Engineer: The target is a site-specific integrase from Burkholderiales: MTINRHSKSVTPIHKSYARQMANLWSSCGESKTKHAKTLTKQDIELVLTYIEPRQHAPRNRALLMITYYSGMRVGEVAGLRYKDIVDVDRNIRAEILLLPEITNGAAERTVFISEKLRLELTHYLNVTEFRDPHDKFFYTQKKNSEGFTPNTLAQHFHYLYRRSGVVGATGHSGRRSFIKNLASKGVSVHVLADLAGHKSVATTRQYINKKEDVQRQAVELI

The starting nanobody is: EVQLVESGGGLVQPGGSLRLSCAASGFTISEYSVSWVRQAPGKGLEWIGRINIFGNTFYNPSLKSLVTISRDNSKNTLYLQMNSLRAEDTATYYCATSPYGFSYYLYYEYWGQGTTVTVSS

Modelled complex:
Amino acid sequence: MTINRHSKSVTPIHKSYARQMANLWSSCGESKTKHAKTLTKQDIELVLTYIEPRQHAPRNRALLMITYYSGMRVGEVAGLRYKDIVDVDRNIRAEILLLPEITNGAAERTVFISEKLRLELTHYLNVTEFRDPHDKFFYTQKKNSEGFTPNTLAQHFHYLYRRSGVVGATGHSGRRSFIKNLASKGVSVHVLADLAGHKSVATTRQYINKKEDVQRQAVELI
Amino acid sequence: EVQLVESGGGLVQPGGSLRLSCAASGFTISEYSVSWVRQAPGKGLEWIGRINIFGNTFYNPSLKSLVTISRDNSKNTLYLQMNSLRAEDTATYYCATSPYGFSYYLYYEYWGQGTTVTVSS
Repeated sequence: MTINRHSKSVTPIHKSYARQMANLWSSCGESKTKHAKTLTKQDIELVLTYIEPRQHAPRNRALLMITYYSGMRVGEVAGLRYKDIVDVDRNIRAEILLLPEITNGAAERTVFISEKLRLELTHYLNVTEFRDPHDKFFYTQKKNSEGFTPNTLAQHFHYLYRRSGVVGATGHSGRRSFIKNLASKGVSVHVLADLAGHKSVATTRQYINKKEDVQRQAVELI
Repeated sequence: EVQLVESGGGLVQPGGSLRLSCAASGFTISEYSVSWVRQAPGKGLEWIGRINIFGNTFYNPSLKSLVTISRDNSKNTLYLQMNSLRAEDTATYYCATSPYGFSYYLYYEYWGQGTTVTVSS
């Protein structure tokens, strides 16, 4: 049994596969956010009404709230680990740094955790057992801590919104609503782009670090 | 100005019943999820239950058989009916709201000043 290592058909398939995977990630990204339904107060209440009596209510609430109040992409939420969001004192961090492995190779950025979001995440933290700092923060099953993939989390959001009767909402609707709500409150497009991670250049990162107080204040407006 | 004003507290004998009211002004109470919360002397806040914008009620499981929450939209008023009162139900009772009013998180942007219930023989 000799395996022929001529990366034979691999080159064409490999390039096509890489482009398909990049398109898949791009499809979960900003273009889908631009077209996602914006969530109204009534929509949020419908989802919460569905979630509360059902299994995994603290997790599902935290998933909804982190996209809505921080604008994180579905893939970023799926990749979030305990150590990324919880400090050494077991408190939810006021800021988290999303490194390129979480942003799918996009520029790293700081996500600011508002008081409202911190309280929601703290409740989930308090009712969930974590054993390793590298565990996914959002689990799929208690004994299997692999967590969601970007695709399975997107499908999970679709399921939640459909079951709640929120027609047209997708896993991108939370982020869409975050961006729209801040824009409607007069947050500048530069600050908004930084909060959303739209422009990913090293120069922008240095300006973001100098303007962290502005970004921190902005997320508390909603 | 948004206001929540609780009333109906007082002294009641063990085993008795009491209905508390929470009058809202400056907003339409049915457009918010509104909770009842209590604080016994020297203790932390305890969530009792809530009513959401659709009229669904949710209760603290330890209190579910003892309390009923209702809302009268024409009077812009929330009610808490309490039955079979015990000494441990002595507390200040608040109504409180937030945009999403979720039960165990106790995150509320607007609070009433409270009404005191004393259960004593």

Analyst: Every structure and binding effect discussed here is a computed prediction, not a measurement.

Engineer: Numbering sequentially along each chain, the binder's Asn52 in CDR2 rests against target Glu45 and hydrogen-bonds to Thr49. I only have budget for designs predicted to improve binding. Does N52Y qualify?

Analyst: It doesn't; predicted binding goes down. No reliable bound arrangement emerges, perhaps because a ring is too bulky where a small amide fits. The starting design remains the incumbent, our best so far.

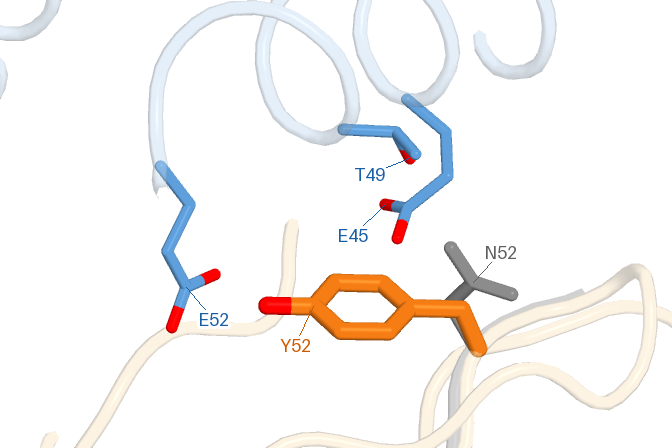
N52Y is overlaid on the earlier pose, with the old side chain gray, the new one orange, and target Glu45, Thr49 and Glu52 blue. These views use one predicted model apiece and draw its polar contacts as dashes; only those that persist from model to model count as bonds in the text.

Engineer: The binder's Tyr107 in CDR3 lies against target Lys116 and Leu119. Does Y107Q sacrifice binding strength?

Analyst: Yes, predicted strength is sacrificed, and the binder's placement becomes uncertain. Glutamine probably cannot replace the ring's broad contact with leucine and lysine's hydrocarbon stem. The incumbent stays.

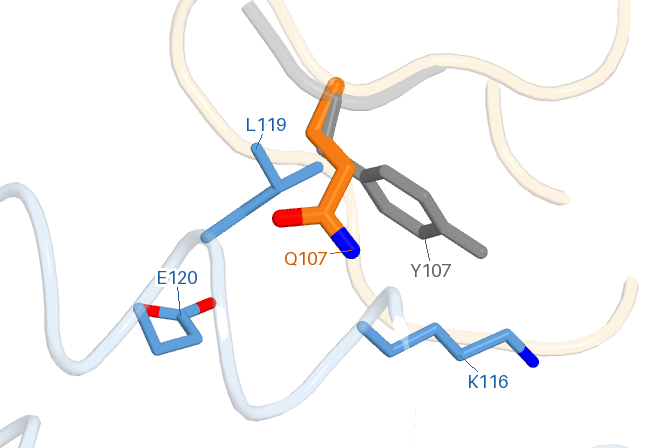
Y107Q is overlaid on the earlier pose beside target Lys116, Leu119 and Glu120.

Engineer: The binder's Phe54 in CDR2 touches target Glu45 and Leu46. Its Tyr100 in CDR3 touches target Lys41 and Ile44 and hydrogen-bonds to Tyr68. I'm curious whether F54L with Y100G holds the target more firmly than the incumbent does.

Analyst: Yes, more firmly in the prediction, so both carry forward. Leu54 keeps its predecessor's partners and adds target Gln42, while Gly100 makes a backbone hydrogen bond to target Lys41. The binder shifts: its Pro99, Phe102 and Ser103 gain contacts, while its Phe58, Tyr105 and Tyr107 lose some. Removing the tyrosine may let CDR3 resettle, but neither substitution can be credited alone.

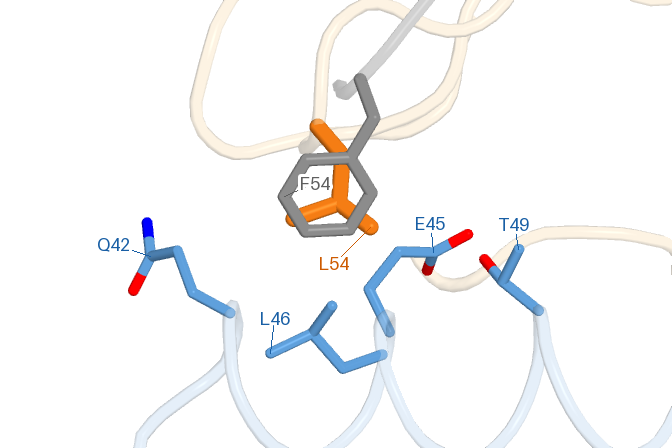
F54L is shown with target Gln42, Glu45, Leu46 and Thr49.

Engineer: The binder's Ser103 in CDR3 hydrogen-bonds to target Glu45 and has backbone hydrogen bonds with Glu45 and Arg61. Classify the effect of S103T on binding as increased, decreased or unchanged.

Analyst: Decreased, as computed. The pose moves and threonine only grazes target Arg61, although binder Tyr105 regains target His123. In this arrangement, the added methyl may disturb the hydrogen bonding. The incumbent keeps serine.

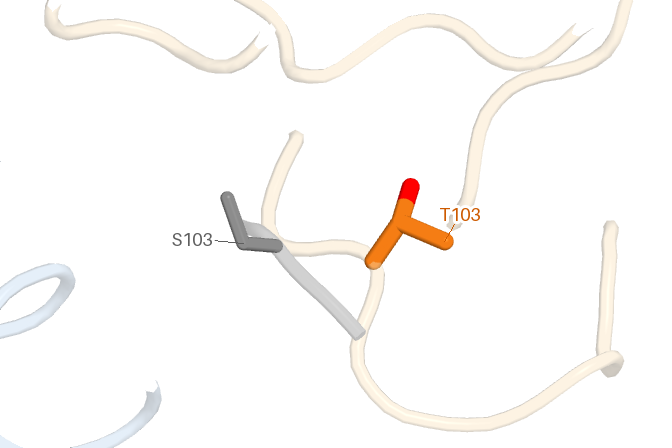
S103T is shown with the old binder overlaid on the new pose and no target residue near enough to draw.

Engineer: In the incumbent, Asn52 still rests against target Glu45. Hypothetically, would N52F make binding worse or better?

Analyst: Far worse, by prediction, with no dependable pose. Tyrosine also loses here, which suggests the trouble is bulk or loss of the amide rather than tyrosine's hydroxyl. Asn52 stays.

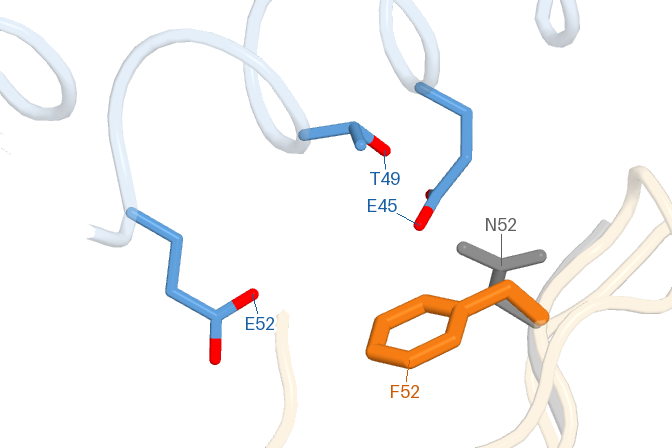
N52F is overlaid on the earlier pose near target Glu45, Thr49 and Glu52.

Engineer: The binder's Arg50 in CDR2 forms a salt bridge with target Glu52. Does R50I make the binder stickier?

Analyst: No, it is predicted to be much less sticky and cannot be placed with confidence. Isoleucine is short and uncharged, so the substitution likely removes an important electrostatic anchor. Arg50 stays.

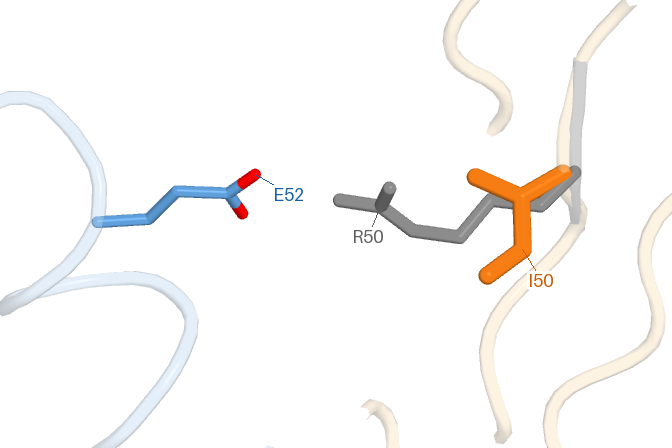
R50I is overlaid on the earlier pose beside target Glu52.

Engineer: The binder's Tyr104 in CDR3 only brushes target Arg61 and His123. Does Y104D qualify for my improvements-only budget?

Analyst: It doesn't; modelled binding drops. Aspartate makes only marginal contact with target Arg61, despite their opposite charges. The pose shifts, giving binder Phe58 and Phe102 new contacts, but its Ser103 loses hydrogen bonding to target Glu45 and its Pro99 leaves target Leu119. Tyr104 may help shape the loop, and the incumbent retains it.

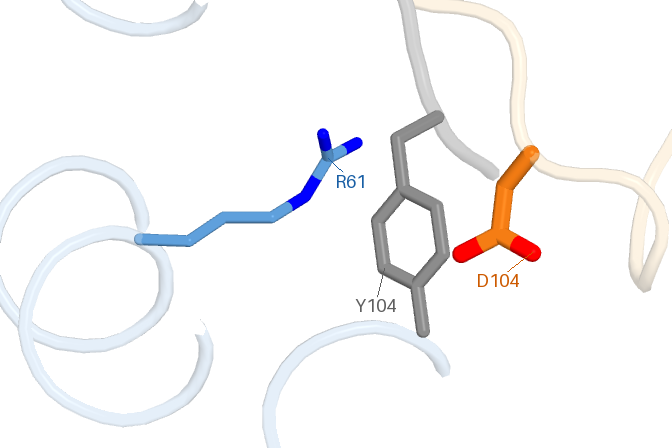
Y104D is shown near target Arg61, with the old binder overlaid on the new pose.

Engineer: Back at binder Asn52, against target Glu45, does N52K sacrifice binding strength?

Analyst: Yes, a great deal of predicted strength, and no trustworthy pose remains. Lysine might seem suited to a glutamate neighbor, but like both aromatics it is larger than asparagine. Fit seems to matter more than charge here, and the incumbent stands.

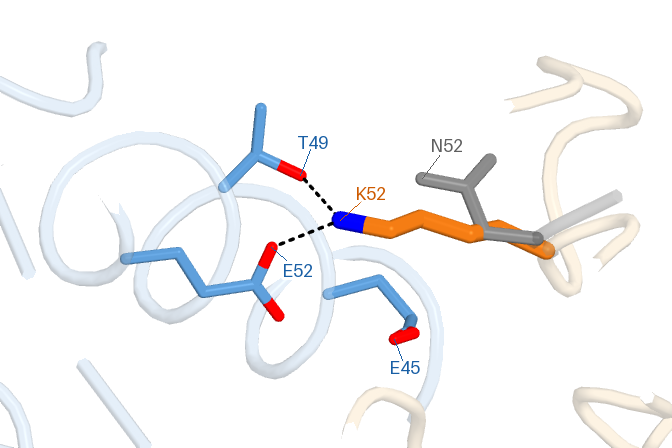
N52K is shown with target Glu45, Thr49 and Glu52.

Engineer: The binder's Gly100 has a backbone hydrogen bond to target Lys41. I'm curious whether G100F leaves the target more firmly bound.

Analyst: Yes, more firmly as modelled, making this the incumbent. In a shifted pose, Phe100 nestles among target Lys41, Ile44, Glu45, Leu48 and Met65, with a backbone hydrogen bond to Arg61. Binder Gly101 also bonds to that arginine, and Phe102 moves onto it from target Lys41 and Ile44. Binder Ser103 now hydrogen-bonds to target Glu52. The ring probably fills a largely nonpolar patch that suits the original tyrosine's hydroxyl less well.

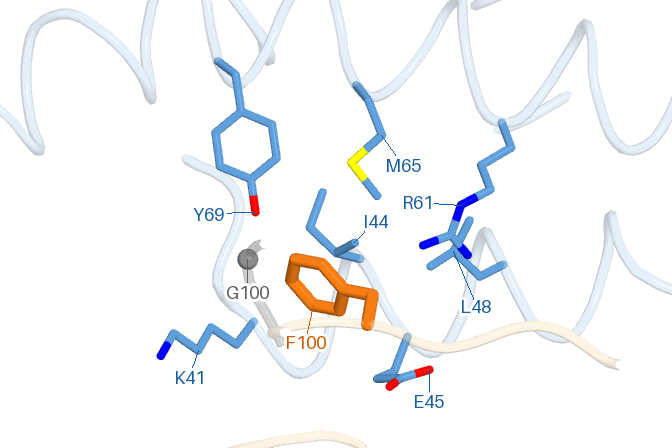
G100F is shown among target Lys41, Ile44, Glu45, Leu48, Arg61 and Met65, with the old binder overlaid on the new pose.

Engineer: The binder's Glu109 in CDR3 lies against target Lys116 and forms a salt bridge with it. Is binding increased, decreased or unchanged by E109P?

Analyst: Sharply decreased, in the prediction. Proline touches target Leu119 instead, and binder Phe100 loses contact with target Glu45. The missing charge pair is a likely cause, and proline may also constrain the backbone unfavorably. Glu109 stays.

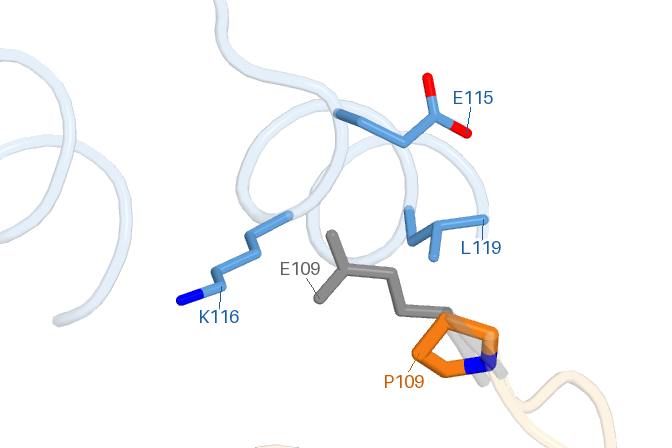
E109P is shown with target Glu115, Lys116 and Leu119.

Engineer: The binder's Phe102 in CDR3 contacts target Leu48, Ile51, Glu52, Ala57 and Arg61. Would F102W make it a worse or better binder?

Analyst: Neither; expected binding is about the same. Tryptophan keeps target Ala57 and Arg61 and trades the others for Pro58 and His123. Binder Phe100 loses target Glu45, and binder Tyr107 loses target Leu119. Gains and losses appear to cancel, so the incumbent keeps phenylalanine.

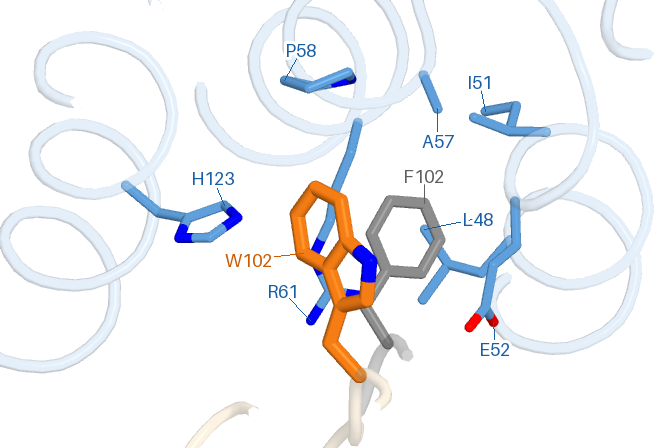
F102W is shown with target Leu48, Ile51, Glu52, Ala57, Pro58, Arg61 and His123.

Engineer: The binder's Pro99 in CDR3 leans on target Lys116. Does P99D make the binder stickier?

Analyst: Yes, it is predicted to be stickier and becomes the incumbent. Aspartate forms salt bridges with target Lys41 and Lys116 and hydrogen-bonds to Tyr69. Binder Glu31 in CDR1 gains a backbone hydrogen bond to target Lys41, though binder Glu109 loses its salt bridge. A negative charge between the lysines plausibly outweighs that loss.

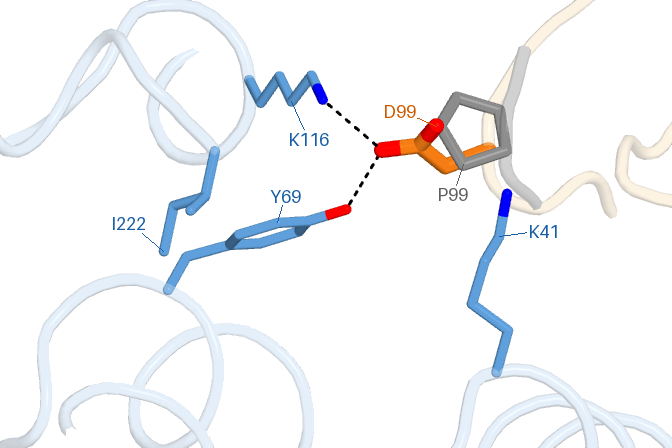
P99D is shown with target Lys41, Tyr69 and Lys116, with the old binder overlaid on the new pose.

Engineer: The binder's Ser103 now has side-chain and backbone hydrogen bonds to target Glu52. On this incumbent, does S103T earn a place in my budget?

Analyst: It does; computed binding goes up, and the substitution carries forward. Threonine keeps the same bonds, so its own contacts don't explain the gain. Elsewhere, binder Asn52 hydrogen-bonds to target Glu45, binder Asp99 settles against target Lys41, and binder Glu109 recovers its salt bridge. The same substitution loses when serine faces target Glu45, so the methyl may steady the loop only in this arrangement.

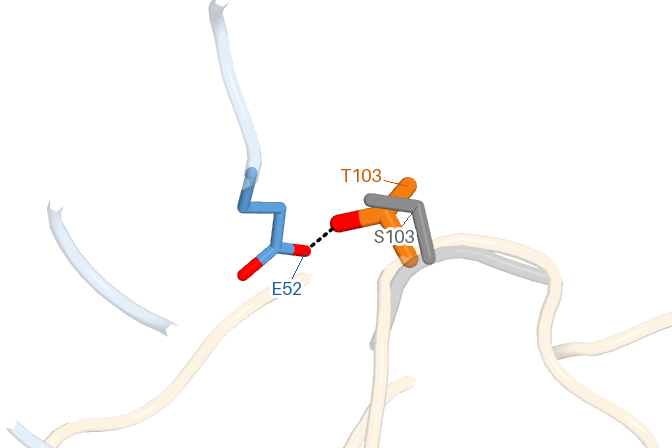
S103T is shown beside target Glu52.

Engineer: With binder Thr103 hydrogen-bonded to target Glu52, does T103H sacrifice binding strength?

Analyst: Yes, predicted strength falls steeply. Histidine scarcely reaches that glutamate, binder Phe102 loses target Leu48 and Ala57, and binder Asp99 sits less closely against target Lys41. New contacts from binder Leu54, Phe58 and Tyr104 don't compensate. The ring is probably too large to bond as a small hydroxyl side chain does. Thr103 stays.

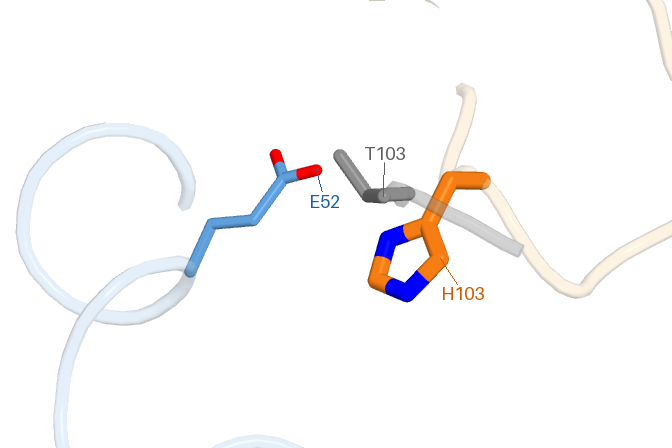
T103H is shown beside target Glu52.

Engineer: The binder's Phe100 sits against target Lys41, Ile44, Leu48 and Met65, with a backbone hydrogen bond to Arg61. I'm curious whether F100Q holds the target more firmly.

Analyst: No, far less firmly by prediction, and no convincing complex emerges. A polar amide is likely a poor replacement for the ring on this nonpolar patch. The incumbent is unchanged.

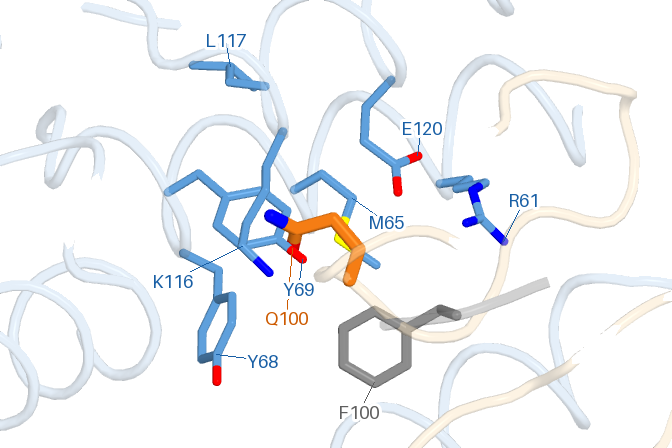
F100Q is overlaid on the earlier pose near target Arg61, Met65, Tyr68, Tyr69 and Lys116.

Engineer: Which design is best overall?

Analyst: The one carrying F54L, P99D, Y100F and S103T relative to the start. Its predicted binding is far better than the starting design's, and its interface is modelled with confidence.

Its sequence is: EVQLVESGGGLVQPGGSLRLSCAASGFTISEYSVSWVRQAPGKGLEWIGRINILGNTFYNPSLKSLVTISRDNSKNTLYLQMNSLRAEDTATYYCATSDFGFTYYLYYEYWGQGTTVTVSS

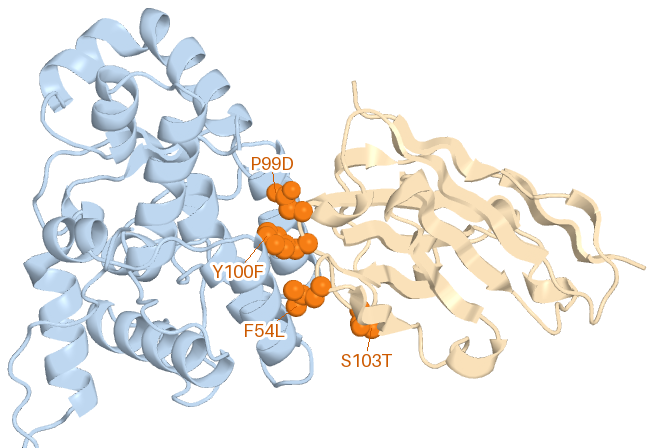
The whole final complex shows the target in pale blue and the binder in pale orange, with side chains that differ from the start as orange spheres.

Engineer: What does this target want from a binder?

Analyst: On this helical surface, the predictions favor an aromatic center flanked by complementary charges. Binder Phe100 covers target Ile44, Leu48 and Met65, while binder position 102 accepts phenylalanine or tryptophan. Binder Arg50 pairs with target Glu52, and the binder's acidic Asp99 and Glu109 meet target Lys116, with the aspartate also reaching target Lys41.

They also favor compact polar side chains at binder positions 52 and 103: asparagine beside target Glu45, and threonine once the loop faces target Glu52. Around these, binder Ile53 and Leu54 lie against target Gln42 and Glu45, and binder Tyr105 and Tyr107 line the target helix around His123.

In the binder, the predictions argue against larger residues at 52, histidine at 103, glutamine at 100 or 107, aspartate at 104, and giving up the charges at 50 or 109. They also favor reconsidering a rejected substitution after the pose shifts, because its partners may have changed.